User: The target is a glutaredoxin family protein: MVNAMASLTLYGRAWCHLCDDMRTALAPLLAEYGAQLEVIDIDADPSLEARYNDWVPVLVHEGVELCHYHLDEARVRAALAGHHATPPR

The starting nanobody binder, numbered sequentially along its chain: QVQLVESGGGLVQAGGSLRLSCAASGISDRDYAMAWYRQDPGKQRALVARIPSPTRIEYDDSVKGRFTISRDNAKNTVHLQMNSLKPEDTAVYYCNAYVRRERENYWGQGTQVTVSS

Backbone model:
Amino acid sequence: MVNAMASLTLYGRAWCHLCDDMRTALAPLLAEYGAQLEVIDIDADPSLEARYNDWVPVLVHEGVELCHYHLDEARVRAALAGHHATPPR
Amino acid sequence: QVQLVESGGGLVQAGGSLRLSCAASGISDRDYAMAWYRQDPGKQRALVARIPSPTRIEYDDSVKGRFTISRDNAKNTVHLQMNSLKPEDTAVYYCNAYVRRERENYWGQGTQVTVSS
């Protein structure tokens, strides 16, 4: 199956400036790779809150944490390149 | 420097109401939970109400239906609306902030609530 769209998951919460900052920093990368972002509010699920409370924002791809607190652009690019390779011109 | 300043305590007759307020300052990270605790003479502080986020609120069973916690995130304030007060609600009430990235709790100096029968 051709994967036309990669997806990242951001675990965050309301009242979180780092969560807002990471979403802002992700926007150009999402656009560059044609990727989607699923944002999950950990406070809506007690098990997610227990896991991520002290660590948000946490960025995950296919169950593997890429980074938390601050965007790691290199790791995000590496993860997205495996799903949506754009042929060089 | 982190400071939490409570206000709104005082003396009230049973069945009455009080509104406690707490203003937080000096917290650079907006990712913190706020709560109200109470302390009875000779006892440990006990949770009354906690508001870690806009979608999560927790109450001690003894105050459910009578007390309401609310938070104005823009003003860094938390409030405790205390209705249908009973003499057993008499205690010193403390504002608490847990700053998640620091993993540190901060406390106010407390405000006395006294409910007369």

All structures and binding changes here are computed, not measured.

Are arginine in place of the binder's Pro52, lysine in place of Arg56 and arginine in place of Tyr98 expected to increase affinity?

Reply: No, a decrease is expected. In the parent sequence, Arg56 in CDR2 forms a salt bridge with target Glu49, Tyr98 in CDR3 hydrogen-bonds to target Asp54, and Pro52 only grazes the surface. The variant has no reliable predicted pose, so the cause is unclear.

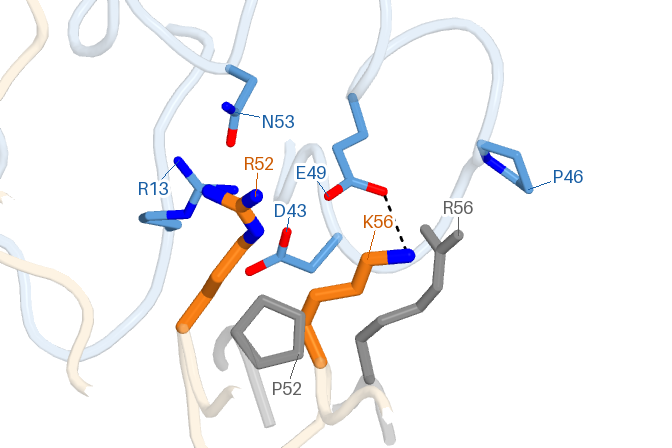
Lys56 and Arg52 near target Arg13, Asp43 and Glu49, with old side chains gray, new ones orange and target residues blue. Dashes in these pictures mark polar contacts in a single prediction; the text counts only contacts that most of the models share.

User: Is binding impaired by glycine in place of Arg103?

Reply: Yes, severely, in the prediction. This CDR3 arginine rests against target Asp54 and Trp55 and hydrogen-bonds to Tyr69. Glycine has no side chain to do that, which probably explains why no convincing complex emerges.

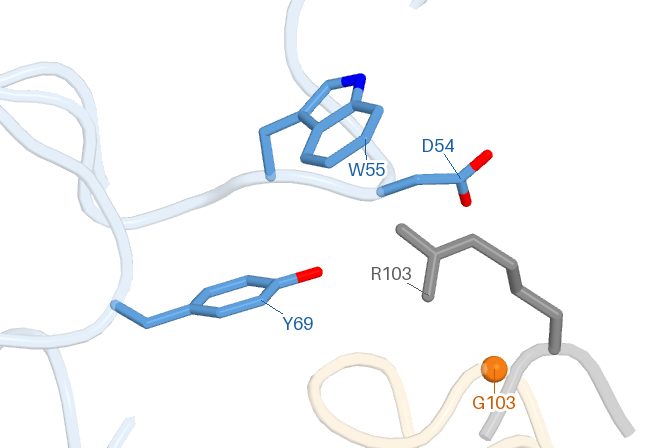
Glycine replacing Arg103, with target Asp54, Trp55 and Tyr69.

User: How do glutamine in place of Asp29, tyrosine in place of Pro52 and arginine in place of Thr55 alter the interaction?

Reply: It is predicted to be greatly diminished. The original residues make only glancing contacts, Asp29 with target His17, Pro52 with Trp15 and Glu49, and Thr55 with Asp41 and Asp43. Larger replacements might crowd CDR2, but the variant's placement is too uncertain to tell.

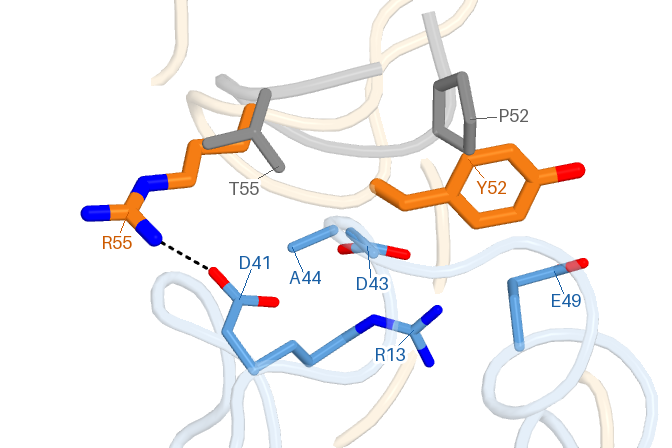
Arg55 and Tyr52, with target Asp41, Asp43 and Glu49.

User: Would threonine in place of Ser53 hurt how the binder sticks?

Reply: Yes, it's predicted to hurt badly, leaving no dependable pose. Ser53 in CDR2 nestles against target Asp43 and hydrogen-bonds to it. Threonine retains the hydroxyl, so its extra methyl group may simply not fit.

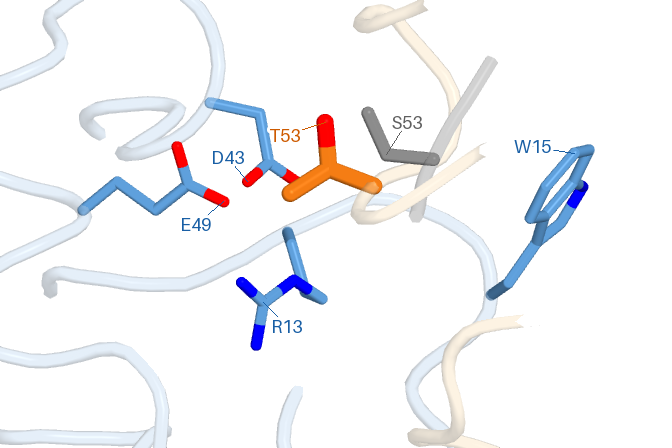
Thr53 overlaid on the parent's pose, with target Trp15 and Asp43.

User: What would you expect from threonine in place of Arg30, aspartate in place of Tyr98 and tyrosine in place of Arg100?

Reply: Probably much weaker binding. Arg30 only skims the target, but Tyr98 bonds to target Asp54 and Arg100 to target Asn53. Aspartate could repel Asp54, though with three mutations and no trustworthy pose, that remains a guess.

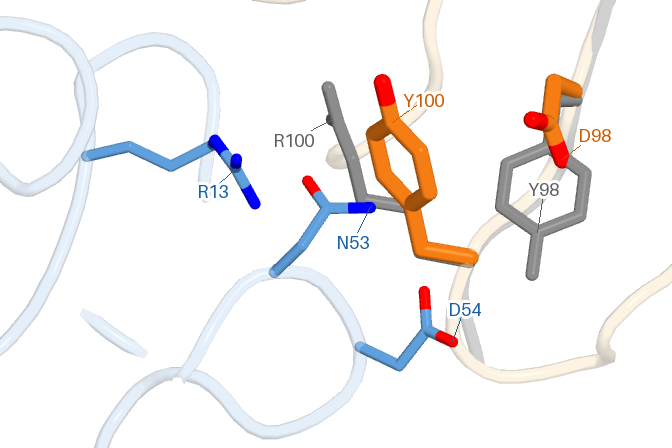
Tyr100 and Asp98 overlaid on the parent's pose, with target Arg13, Asn53 and Asp54.

User: Is tryptophan in place of Arg101 expected to increase affinity?

Reply: No, essentially no change is expected. Arg101 in CDR3 lies against target Leu18 and Tyr69. Tryptophan keeps both contacts and adds His70, suggesting that positive charge is dispensable here. The parent sequence stays.

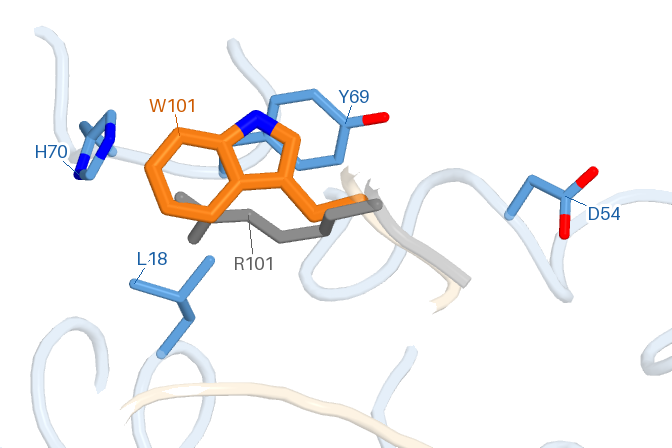
Trp101, with target Leu18, Tyr69 and His70.

User: Is binding impaired by alanine in place of Ser53?

Reply: No, it's predicted to be preserved, though without a gain, so serine stays. Alanine gives up the hydrogen bond but still sits against target Asp43. Given the threonine result, small size seems to matter more than the hydroxyl.

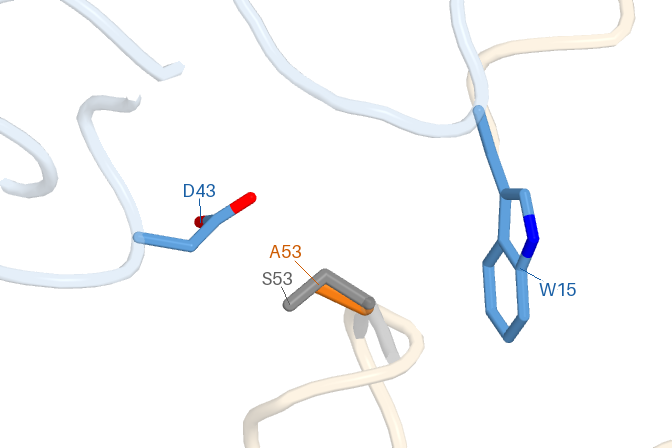
Ala53, with target Trp15 and Asp43.

User: How do histidine in place of Arg50, arginine in place of Pro54 and proline in place of Arg101 alter the interaction?

Reply: The modelled interaction is sharply diminished, with no credible pose. Arg50 only brushes target Glu49, while Pro54 fits against target Ala14 and Trp15. Losing that compact nonpolar contact could be costly, as could proline constraining CDR3, but the effects cannot be separated.

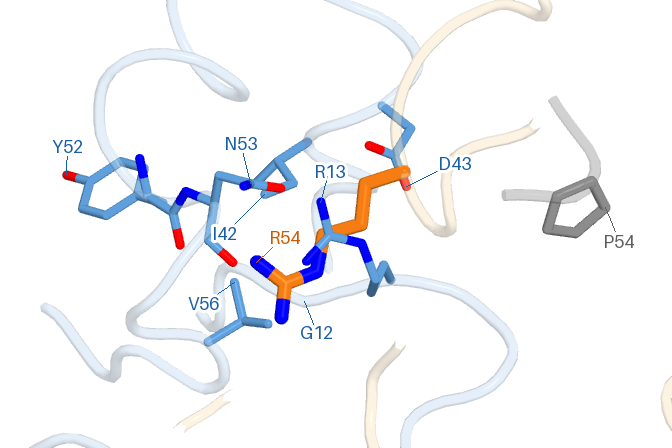
Arg54 overlaid on the parent's pose, with target Arg13, Asp43 and Asn53.

User: Would arginine in place of Ser53 hurt?

Reply: Yes, heavily, according to the prediction. Arginine could in principle pair with target Asp43, serine's partner, yet the binder finds no well-defined position. That again suggests a cramped site.

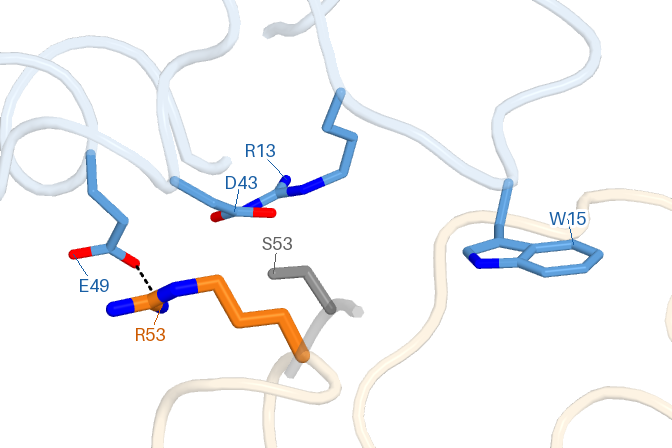
Arg53, with target Arg13, Trp15, Asp43 and Glu49.

User: What would you expect from tyrosine in place of Arg30, valine in place of Ile51 and methionine in place of Arg101?

Reply: Probably stronger binding, and this variant becomes the parent sequence. Met101 keeps the contact with target Tyr69 but loses Leu18. Tyr30 grazes target His17, as arginine did, and Val51 now just reaches Trp15. The binder's Asp31 also gains packing against target Arg13 and Cys16. This variant alone cannot show which mutation helps.

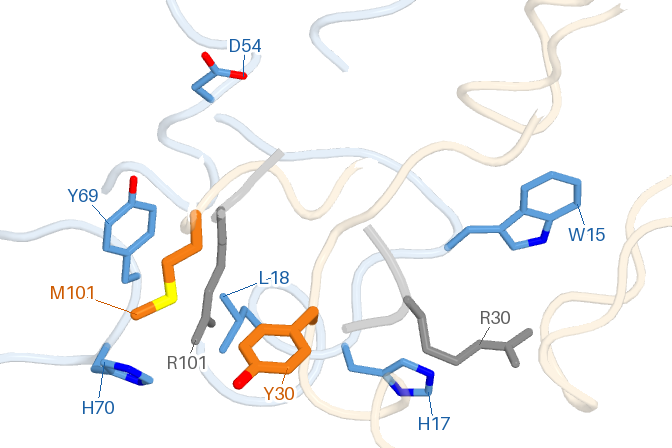
Met101 and Tyr30, with target His17, Leu18 and Tyr69.

User: Is tyrosine in place of Met101 expected to increase affinity?

Reply: No, a decrease is expected, and the pose becomes uncertain. Flexible methionine may settle against target Tyr69 more easily than a rigid ring. Bulk alone is a poor explanation, since tryptophan matches arginine in the starting sequence.

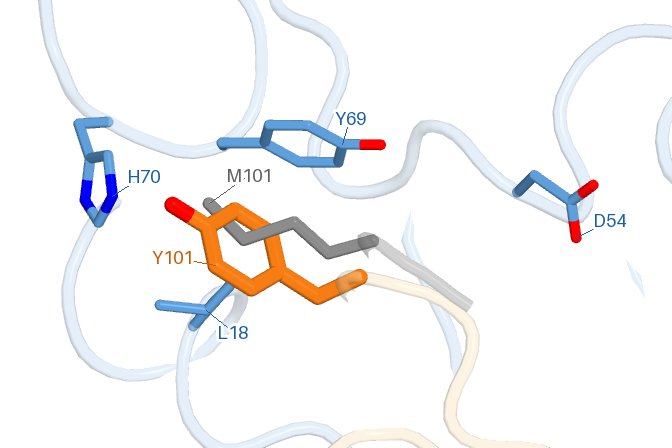
Tyr101, with target Leu18, Tyr69 and His70.

User: Is binding impaired by arginine back in place of Met101?

Reply: Yes, it's predicted to be impaired, even though arginine still lies against target Tyr69 and adds a hydrogen bond to His70. The contacts don't explain the loss, but this reversal suggests that methionine contributes to the three-mutation gain.

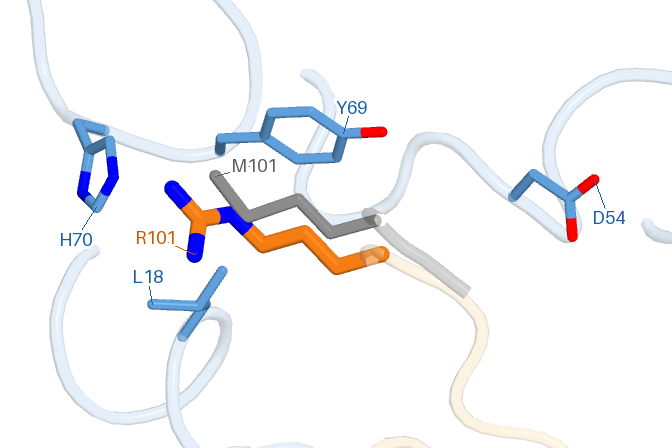
Arg101, with target Tyr69 and His70.

User: How do isoleucine in place of Ser53, leucine in place of Arg56 and tyrosine in place of Arg103 alter the interaction?

Reply: It is computed to be far weaker, with no settled pose. Isoleucine cannot hydrogen-bond to target Asp43, leucine cannot form the salt bridge to Glu49, and tyrosine replaces the arginine spanning Asp54, Trp55 and Tyr69. Any of these could contribute.

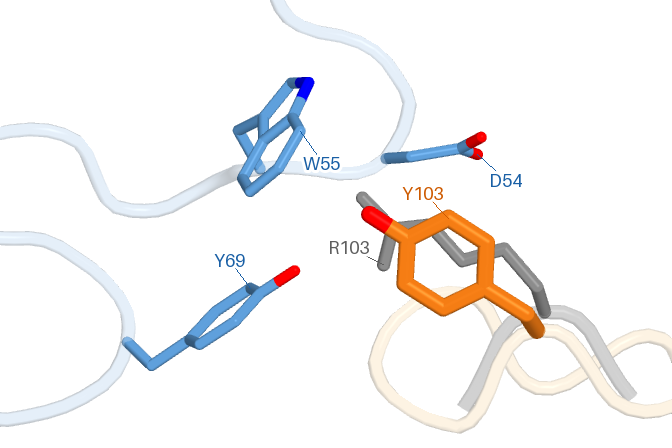
Tyr103 overlaid on the parent's pose, with target Asp54, Trp55 and Tyr69.

User: Would serine in place of Asp29 hurt?

Reply: No, likely no real effect. Either residue at this CDR1 position only brushes target His17 and Leu18, so the charge appears unimportant. Asp29 stays.

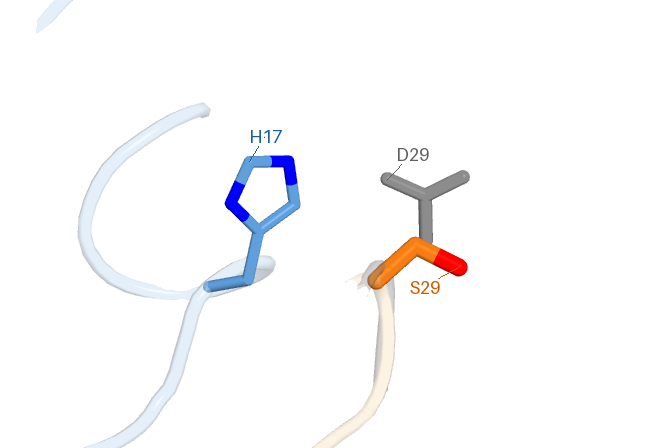
Ser29, with target His17.

User: What would you expect from leucine in place of Asp29, tyrosine in place of Arg56 and asparagine in place of Arg103?

Reply: Probably far weaker binding, and no pose is well supported. Asp29 is peripheral, so the likelier cause is removing the arginines beside target Glu49 and Asp54, though neither change is isolated here.

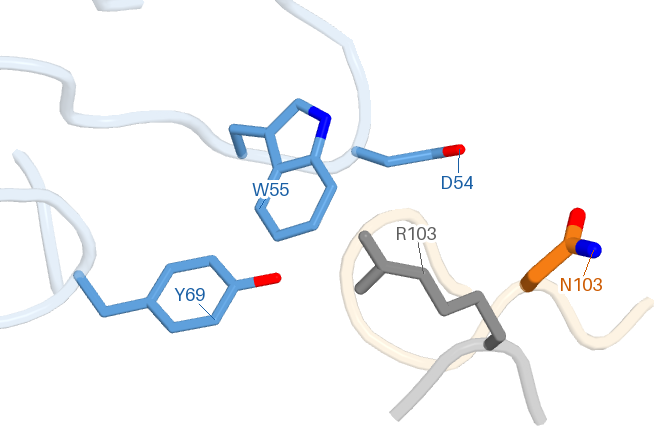
Asn103, with target Asp54, Trp55 and Tyr69.

User: Is glutamate in place of Ala33 expected to increase affinity?

Reply: Yes, a large increase is expected, making this the new parent sequence. Ala33 in CDR1 has no lasting contact, and glutamate only grazes target Asn53, so the benefit looks indirect. The binder's Asp31 gives up its salt bridge with target Arg13, packs against His17 and hydrogen-bonds to the backbone of His17 and Leu18. Backbone NH groups near a helix's start suit a carboxylate, which may outweigh that loss and Ser53's lost packing against target Asp43.

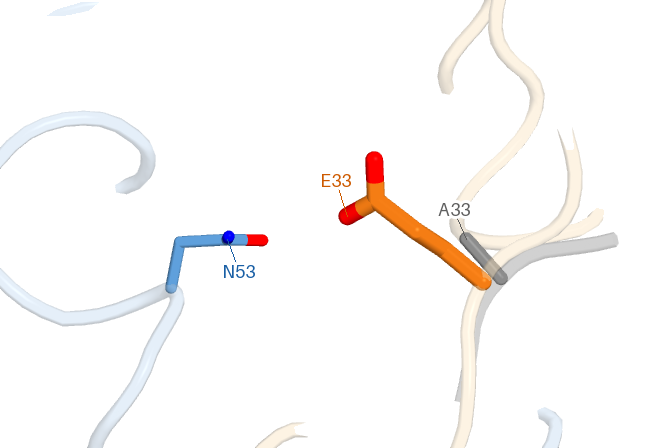
Glu33, with target Asn53.

User: Is binding impaired by glycine in place of Ser28, glutamate in place of Asp31 and threonine in place of Pro52?

Reply: Yes, strongly, in the prediction. Glu31 keeps the backbone hydrogen bonds but loses its packing and other hydrogen bond with target His17. Gly28 loses a light touch on His17, and Thr52 one on Glu49. Elsewhere, the binder's Arg50 loses a salt bridge to target Glu49, and Arg103 a bond to Asp54's backbone. The longer Glu31 may shift the fit, but the other mutations could too.

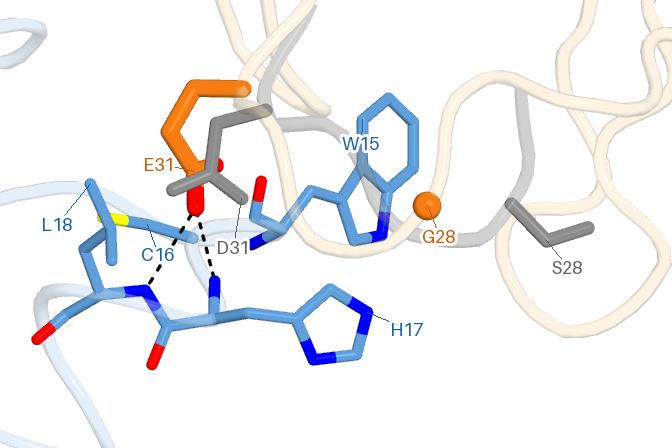
Glu31 and Gly28, with target Cys16, His17 and Leu18.

User: How does lysine in place of Arg100 alter the interaction?

Reply: It is predicted to be diminished. Lysine remains near the like-charged target Arg13 and gains a hydrogen bond to Asn53, but both it and the binder's Arg103 lose packing against target Asp54. Arginine's broad, flat tip may cover this loop better.

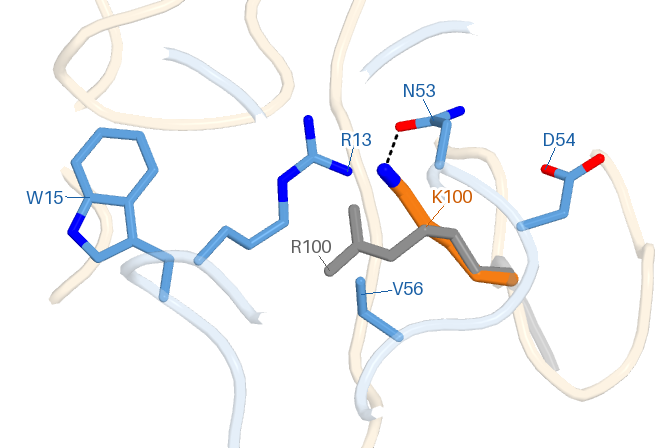
Lys100, with target Arg13, Asn53 and Asp54.

User: Which design comes out best, and what does this target want?

Reply: The best carries Tyr30, Glu33, Val51 and Met101, and is predicted to bind far better than the start: QVQLVESGGGLVQAGGSLRLSCAASGISDYDYEMAWYRQDPGKQRALVARVPSPTRIEYDDSVKGRFTISRDNAKNTVHLQMNSLKPEDTAVYYCNAYVRMERENYWGQGTQVTVSS

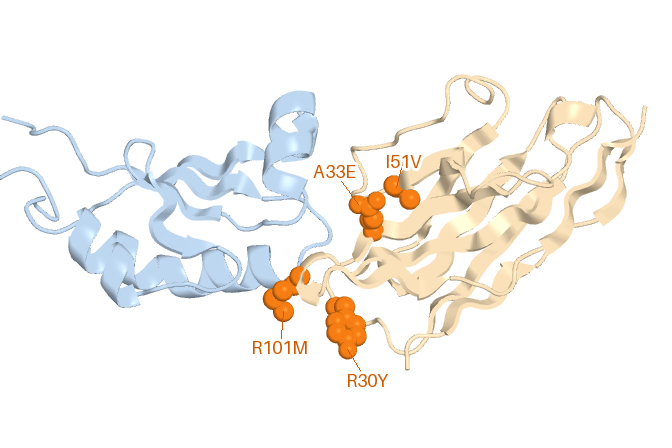
The final complex, with the target pale blue, the binder pale orange and the mutated side chains as orange spheres.

In CDR1, the predictions favor Asp31 against target Cys16, His17 and Leu18, supported by glutamate at 33. In CDR2, they favor a small residue at 53 beside target Asp43, and retain Arg50 and Arg56 paired with Glu49. Pro54 and framework Arg71 and Asn73 cover target Trp15. In CDR3, they favor Tyr98, Arg100 and Arg103 around target Asp54, with flexible, nonpolar Met101 on Tyr69.

They argue against enlarging position 53, stripping Arg103 of its side chain, putting lysine at 100, or replacing Met101 with tyrosine or arginine. Variants that change Pro52 or Arg56 also fare poorly, though only alongside other mutations.